Researcher: The target is a PadR-like family transcriptional regulator.

Target sequence: MRITLDEPQVDLLAAVDAGNVHTDPRFTLPDFERVPGEPGHRRATQRLQPLKDYRLVELDPDTPPDRWGVRPYRLTGLGERVLAEAREQEAADRAGEAEPAASGPDR

Starting binder: SLKLFKKYLKLLKKIFKKDPKFKKKILKVLKKNGGDAKKIKKLVKKYFKKHGIDDLNEFLALFKSDEEFVDFFYKLFDEMQ

Co-folded model of the target and the binder:
Amino acid sequence: MRITLDEPQVDLLAAVDAGNVHTDPRFTLPDFERVPGEPGHRRATQRLQPLKDYRLVELDPDTPPDRWGVRPYRLTGLGERVLAEAREQEAADRAGEAEPAASGPDR
Amino acid sequence: SLKLFKKYLKLLKKIFKKDPKFKKKILKVLKKNGGDAKKIKKLVKKYFKKHGIDDLNEFLALFKSDEEFVDFFYKLFDEMQ
Repeated sequence: MRITLDEPQVDLLAAVDAGNVHTDPRFTLPDFERVPGEPGHRRATQRLQPLKDYRLVELDPDTPPDRWGVRPYRLTGLGERVLAEAREQEAADRAGEAEPAASGPDR
Repeated sequence: SLKLFKKYLKLLKKIFKKDPKFKKKILKVLKKNGGDAKKIKKLVKKYFKKHGIDDLNEFLALFKSDEEFVDFFYKLFDEMQ
């Protein structure tokens, strides 16, 4: 029903949205995240599992696998909604910080 | 081919277990030099020769670029961690 993700999970969901998470079935732990500006990859298999369990991410059906079976992940429709809501909540929290306790109710 | 890739994947895992110095030297290059493909190829050549593996060129031909070659080792070490 309501899905609440912690900050690392939202970050991973955003990485999927950016096209930075893929599967490589040559390996037993097949899911990897490429972080822009960093060499190599980060392990993603265990971190990605809750997002898969919530059905927020899927292998991109519009991108054929390469010669090794490598395919990117993408957000599902639900994943897009959850990420958008998380970003809205983050923006609302930041706006509350940027507006310190108001000087009182002015009209 | 995938069959050939799996051959060398098994072989590298076996050599890393048998000769942990090779594993440590590759890991050092990945961490310190951002995965310098030339240094990794040099190490692979040395240790394939040490362990009687004649087919270095066959192994290297699996990869279309230095980037793909280095990425294989990053992923291999992530899996073996």

Modeller: All structures and binding outcomes here are computed predictions, not measurements.

Researcher: Binder L9 grazes target R26 and F27, E68 forms a salt bridge with target R67, and Y74 rests on target P39 and G40. Should we expect L9→E/E68→P/Y74→R to improve binding?

Modeller: No, expect a steep decline, with no reliable bound arrangement. Proline removes a charge partner for R67 and may distort helix 5, though any of the mutations could contribute. The starting binder remains the incumbent.

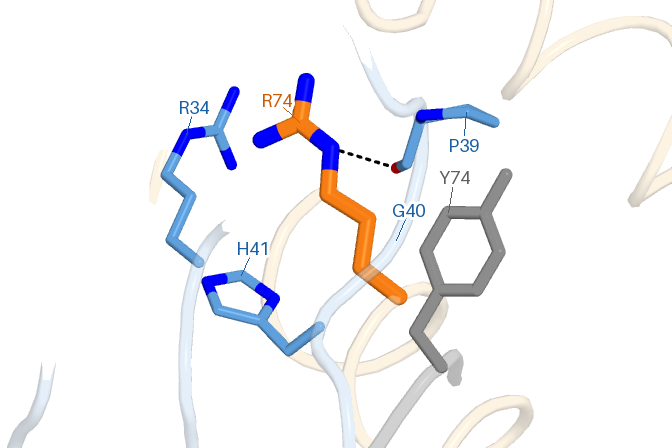
Y74→R near target R34, P39, G40 and H41, with the old side chain gray, the new orange and target residues blue. These views use one predicted model apiece and draw its polar contacts as dashes; the discussion ignores those that don't recur across predictions.

Researcher: Binder L2 packs against target W68, while E79 touches target F27 and hydrogen-bonds to T28. Up, down or flat for L2→K/E79→D?

Modeller: Predicted binding is about flat, so the incumbent stays. D79 keeps F27 and bonds to the backbone of target T28 and L29. K2 only brushes W68, and binder F72 loses F27. Gains and losses may cancel.

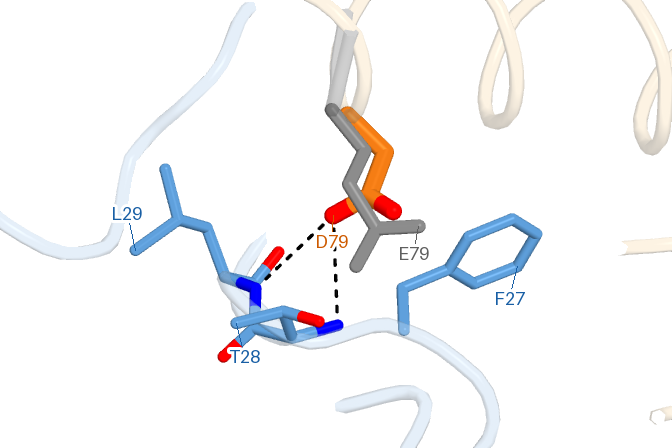
E79→D beside target F27, T28 and L29.

Researcher: Binder K6 has no steady partner, K64 lies against target R67, and E79 meets target F27 and T28. Is K6→Q/K64→E/E79→Y harmful or helpful?

Modeller: Helpful in the prediction, making this the incumbent. Q6 hydrogen-bonds to target R26's backbone, E64 forms a salt bridge with R67, and Y79 lies against target F27 and L29. Turning repulsion into attraction and adding nonpolar contact could both help.

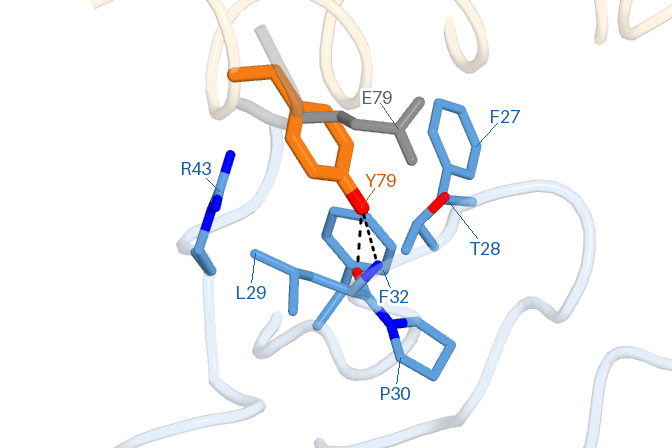
E79→Y among target F27, T28, L29 and their neighbours.

Researcher: Binder L62's backbone hydrogen-bonds to target R67, and F72 contacts target F27. Is binding better after L62→D/F72→Y?

Modeller: No, it is predicted to be worse. Both contacts persist and D62 reaches target W68, but binder D71 loses a hydrogen bond to target H41. The added polarity may fit poorly, though neither mutation is isolated.

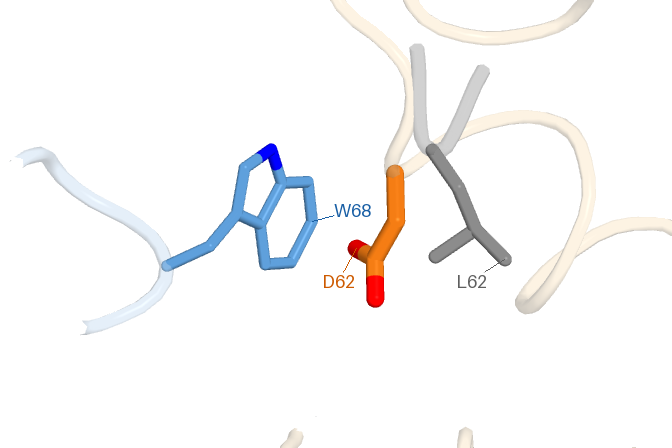
L62→D beside target W68.

Researcher: Binder L62 and E68 engage target R67, E68 also hydrogen-bonds to target W68, and D78 contacts target R43. Which binds more strongly, L62→R/E68→F/D78→P or the incumbent?

Modeller: The incumbent, by a wide predicted margin. The candidate has no dependable placement. It removes an acid and adds a positive charge near R67, while proline may disrupt helix 5.

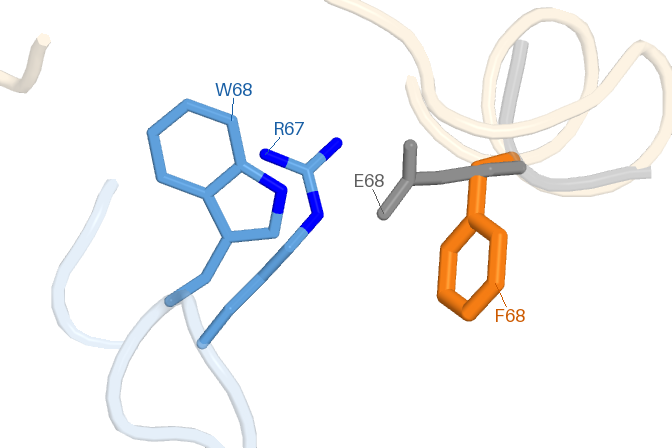
E68→F overlaid on the earlier pose, near target R67 and W68.

Researcher: Binder K75 hydrogen-bonds to target H22, pairs with D24, and nestles among F27, F32 and H41. Binder D78 touches target R43. With only K75→W/D78→Q, would binding stay the same?

Modeller: No, expect a sharp decrease, with no convincing complex. Tryptophan cannot replace lysine's salt bridge and may crowd the site, while glutamine removes a negative charge near R43.

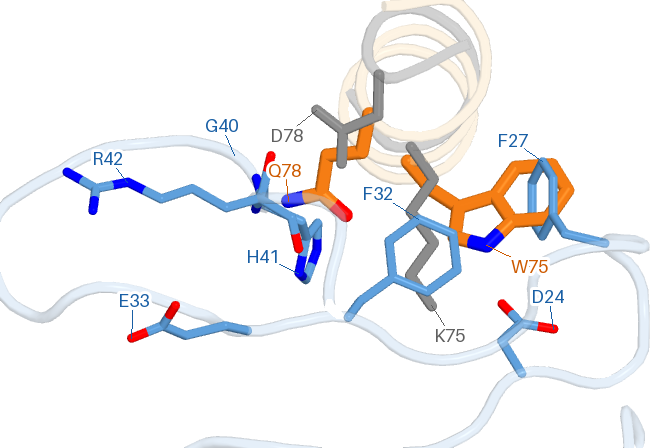
K75→W/D78→Q overlaid on the earlier pose, with target D24, F27, F32 and H41.

Researcher: Binder F5 sits against target R26, F27 and W68, while D78 meets target R43 through packing and a backbone hydrogen bond. Should we expect improvement from F5→M/D78→E?

Modeller: Yes, a large improvement is expected, and this becomes the incumbent. M5 retains R26 and W68. E78 lies along target H41, R42 and R43, adding a salt bridge to R43 and a hydrogen bond to its backbone. Glutamate's extra carbon plausibly supplies the reach, though flexible methionine may also help.

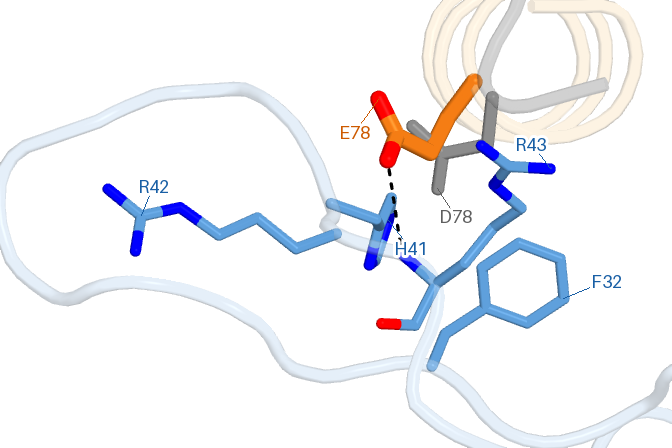
D78→E beside target F32, H41, R42 and R43.

Researcher: Binder S1 skims target W68, and Y79 rests on target F27 and L29. Does S1→L/Y79→F send binding up, down or flat?

Modeller: Far down, in the prediction. F79 keeps both partners, and binder L1 and L62 gain packing against W68, so the contacts don't explain the drop. Tyrosine's hydroxyl might matter.

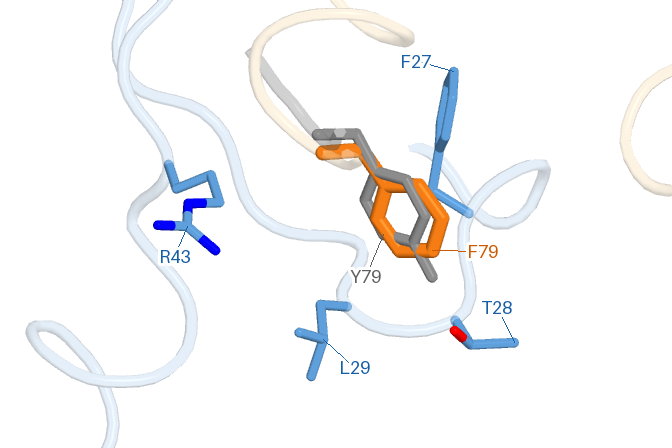
Y79→F with target F27, T28, L29 and R43.

Researcher: Binder M5 contacts target R26 and W68, and F72 meets target F27. Does M5→R/F72→Y help or harm the complex?

Modeller: It is predicted to do great harm, leaving the binder's position uncertain. Arginine may be repelled by R26. F72→Y also appears in an earlier losing candidate, but again with another mutation.

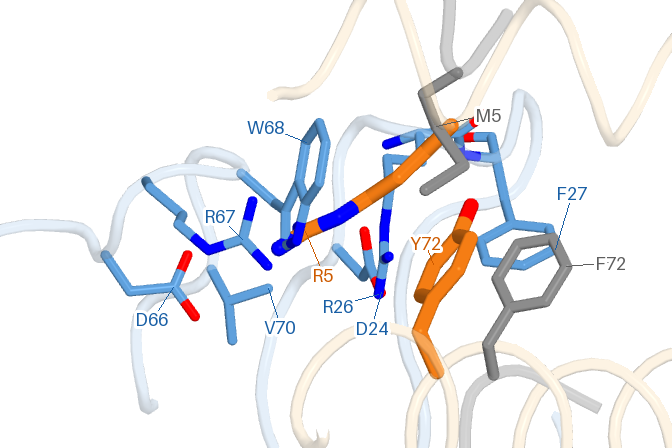
M5→R/F72→Y overlaid on the earlier pose, near target R26, F27 and W68.

Researcher: Binder S1 brushes target W68, E64 pairs with target R67, and K75 bridges to target D24. Is binding better after S1→Y/E64→W/K75→H, or not?

Modeller: Expect it to be much worse, with no trustworthy pose. Tryptophan is uncharged and histidine mostly so, which probably sacrifices both salt bridges.

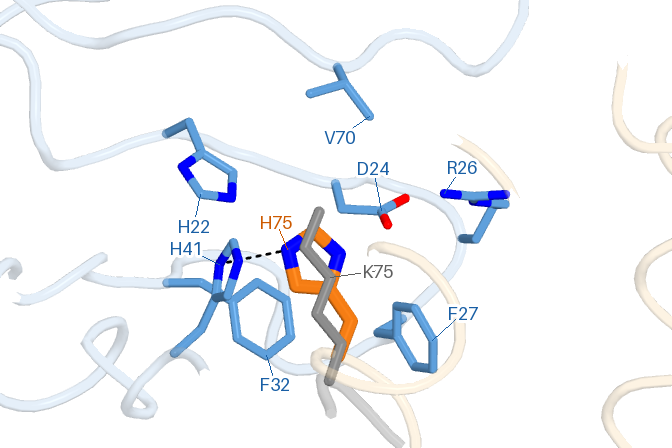
K75→H among target H22, D24, F27, F32 and H41.

Researcher: Binder F63 grazes target R67, D71 engages target R34 and H41, and F72 leans on target F27. How does F63→H/D71→E/F72→L rank against the incumbent?

Modeller: The incumbent is predicted to bind far more strongly. H63 still grazes R67, E71 keeps H41 but loses the R34 salt bridge, and L72 hardly reaches F27. Elsewhere, binder Q6 gains a bond to target P25, while K75 loses packing against target H22 and E78 its salt bridge to target R43. Losing the ring at binder position 72 may loosen the fit.

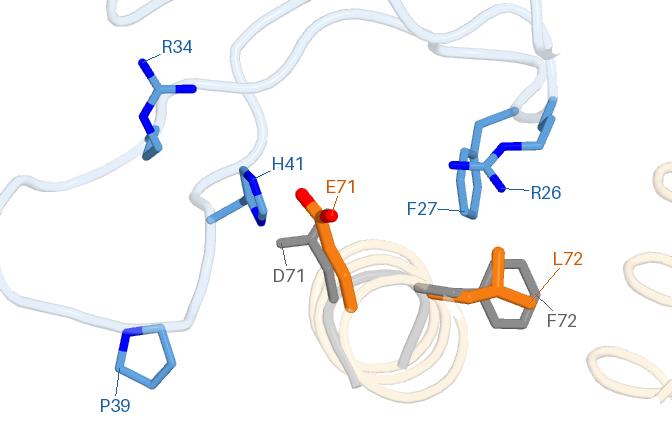
D71→E/F72→L near target R26, F27, R34 and H41.

Researcher: Binder M5 touches target R26 and W68, and K75 sits between target D24 and several aromatic rings. If M5→Y/K75→F were the only difference, would binding hold steady?

Modeller: No, computed binding falls greatly, and no clear arrangement emerges. Phenylalanine might seem suited to those rings, but it offers no polar partner for target D24 or H22. Tyrosine's bulk may add to the cost.

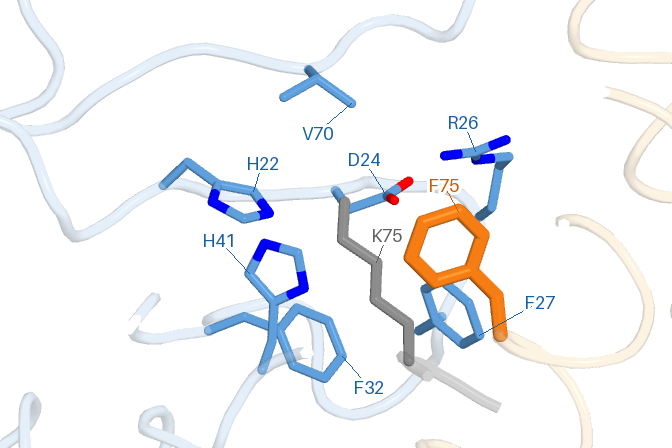
K75→F among target H22, D24, F27 and F32.

Researcher: Binder E68 and E78 form salt bridges with target R67 and R43, respectively. Should E68→Q/E78→R improve the binder?

Modeller: No, expect a large decline, without a reliable pose. Neutralizing one acid and reversing the other's charge probably suits these arginine-bearing target loops poorly.

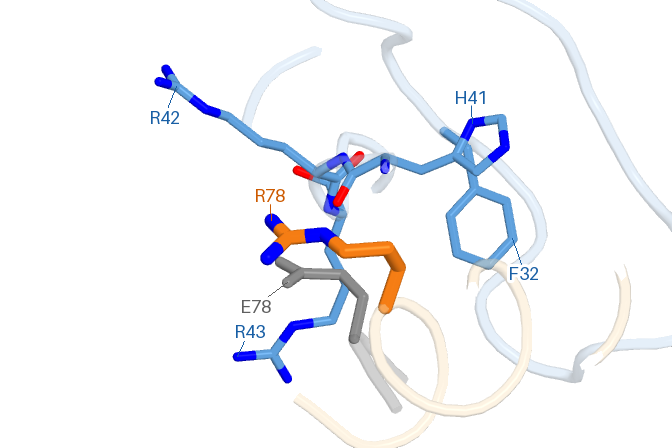
E78→R overlaid on the earlier pose, beside target H41, R42 and R43.

Researcher: Binder K75 bonds with target H22 and D24, while L76 only skims target F27. Up, down or flat for K75→R/L76→N?

Modeller: Sharply down in predicted binding, with no settled placement. Arginine preserves the charge, so lysine's shape may matter. Alternatively, asparagine, a poorer helix former than leucine, may destabilize helix 5.

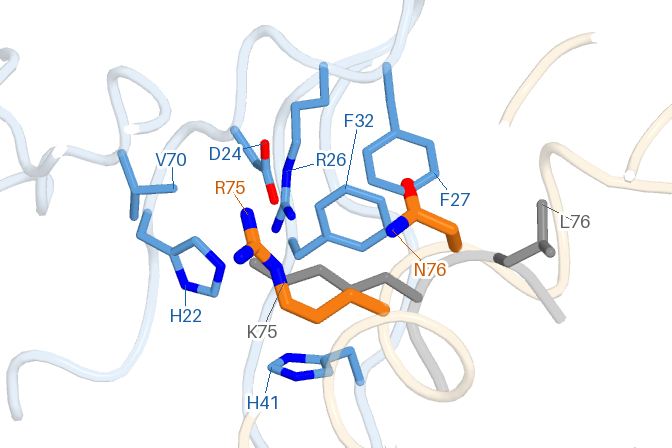
K75→R/L76→N overlaid on the earlier pose, near target H22, D24 and F27.

Researcher: Binder L2 lightly touches target R26 and W68, Y74 covers target P39 and G40, and Y79 meets target F27 and L29. Is L2→P/Y74→P/Y79→F helpful or harmful?

Modeller: Very harmful, by prediction, and no credible complex forms. Proline lacks the backbone hydrogen that helices rely on, so helices 1 and 5 may suffer. The effect of F79 cannot be separated out.

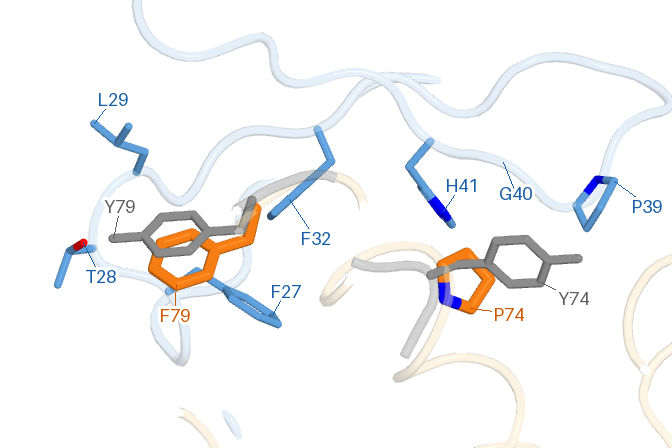
Y79→F/Y74→P near target F27, L29, P39 and G40.

Researcher: Binder L9 now rests on target F27, while F77 has no consistent target contact. Is binding better after L9→V/F77→I?

Modeller: Better, yes, as modelled, and both mutations are kept. V9 contacts target R26 and F27, while I77 still has no steady partner. Binder L2 and Q6 gain contacts with target P25, and Q6 also packs against R26, although binder E78 loses its salt bridge. Smaller side chains may let helix 1 settle against this target loop.

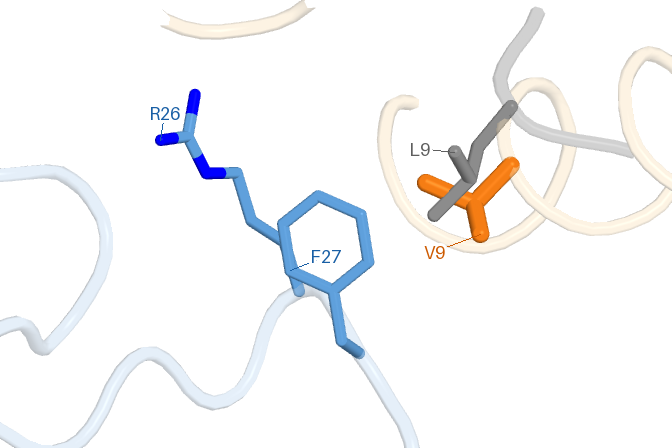
L9→V beside target R26 and F27.

Researcher: Which design is best overall?

Modeller: The one carrying F5→M/K6→Q/L9→V/K64→E/F77→I/D78→E/E79→Y, predicted to bind far better than the start.

Its sequence: SLKLMQKYVKLLKKIFKKDPKFKKKILKVLKKNGGDAKKIKKLVKKYFKKHGIDDLNEFLALFESDEEFVDFFYKLIEYMQ

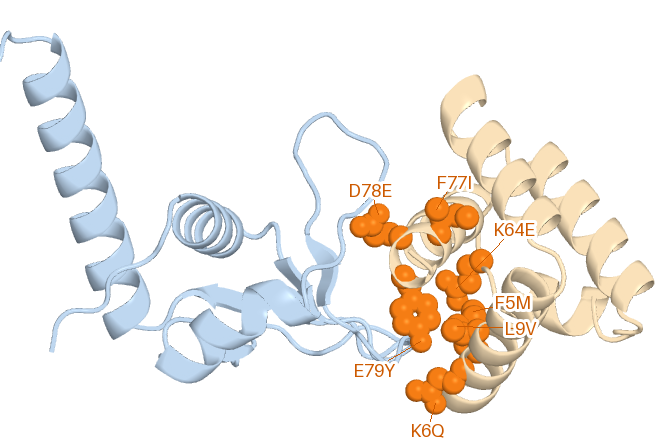
The whole final complex, with the target pale blue, the binder pale orange and mutated side chains as orange spheres.

Researcher: What does this target want from a binder?

Modeller: The predictions favor nonpolar packing around target R26, F27 and L29, supplied by binder M5, V9, F72 and Y79, with Q6 bonding to that loop's backbone. They favor glutamates at binder positions 64 and 68 facing target R67, and at 78 reaching along target H41 to R43. They also favor keeping binder K75 for target H22 and D24, with binder D71 and Y74 covering target P39 to H41.

They disfavor replacing K75, putting proline in helices, and placing positive charges opposite target arginines. Because the mutations come in groups, each single-position preference remains an inference.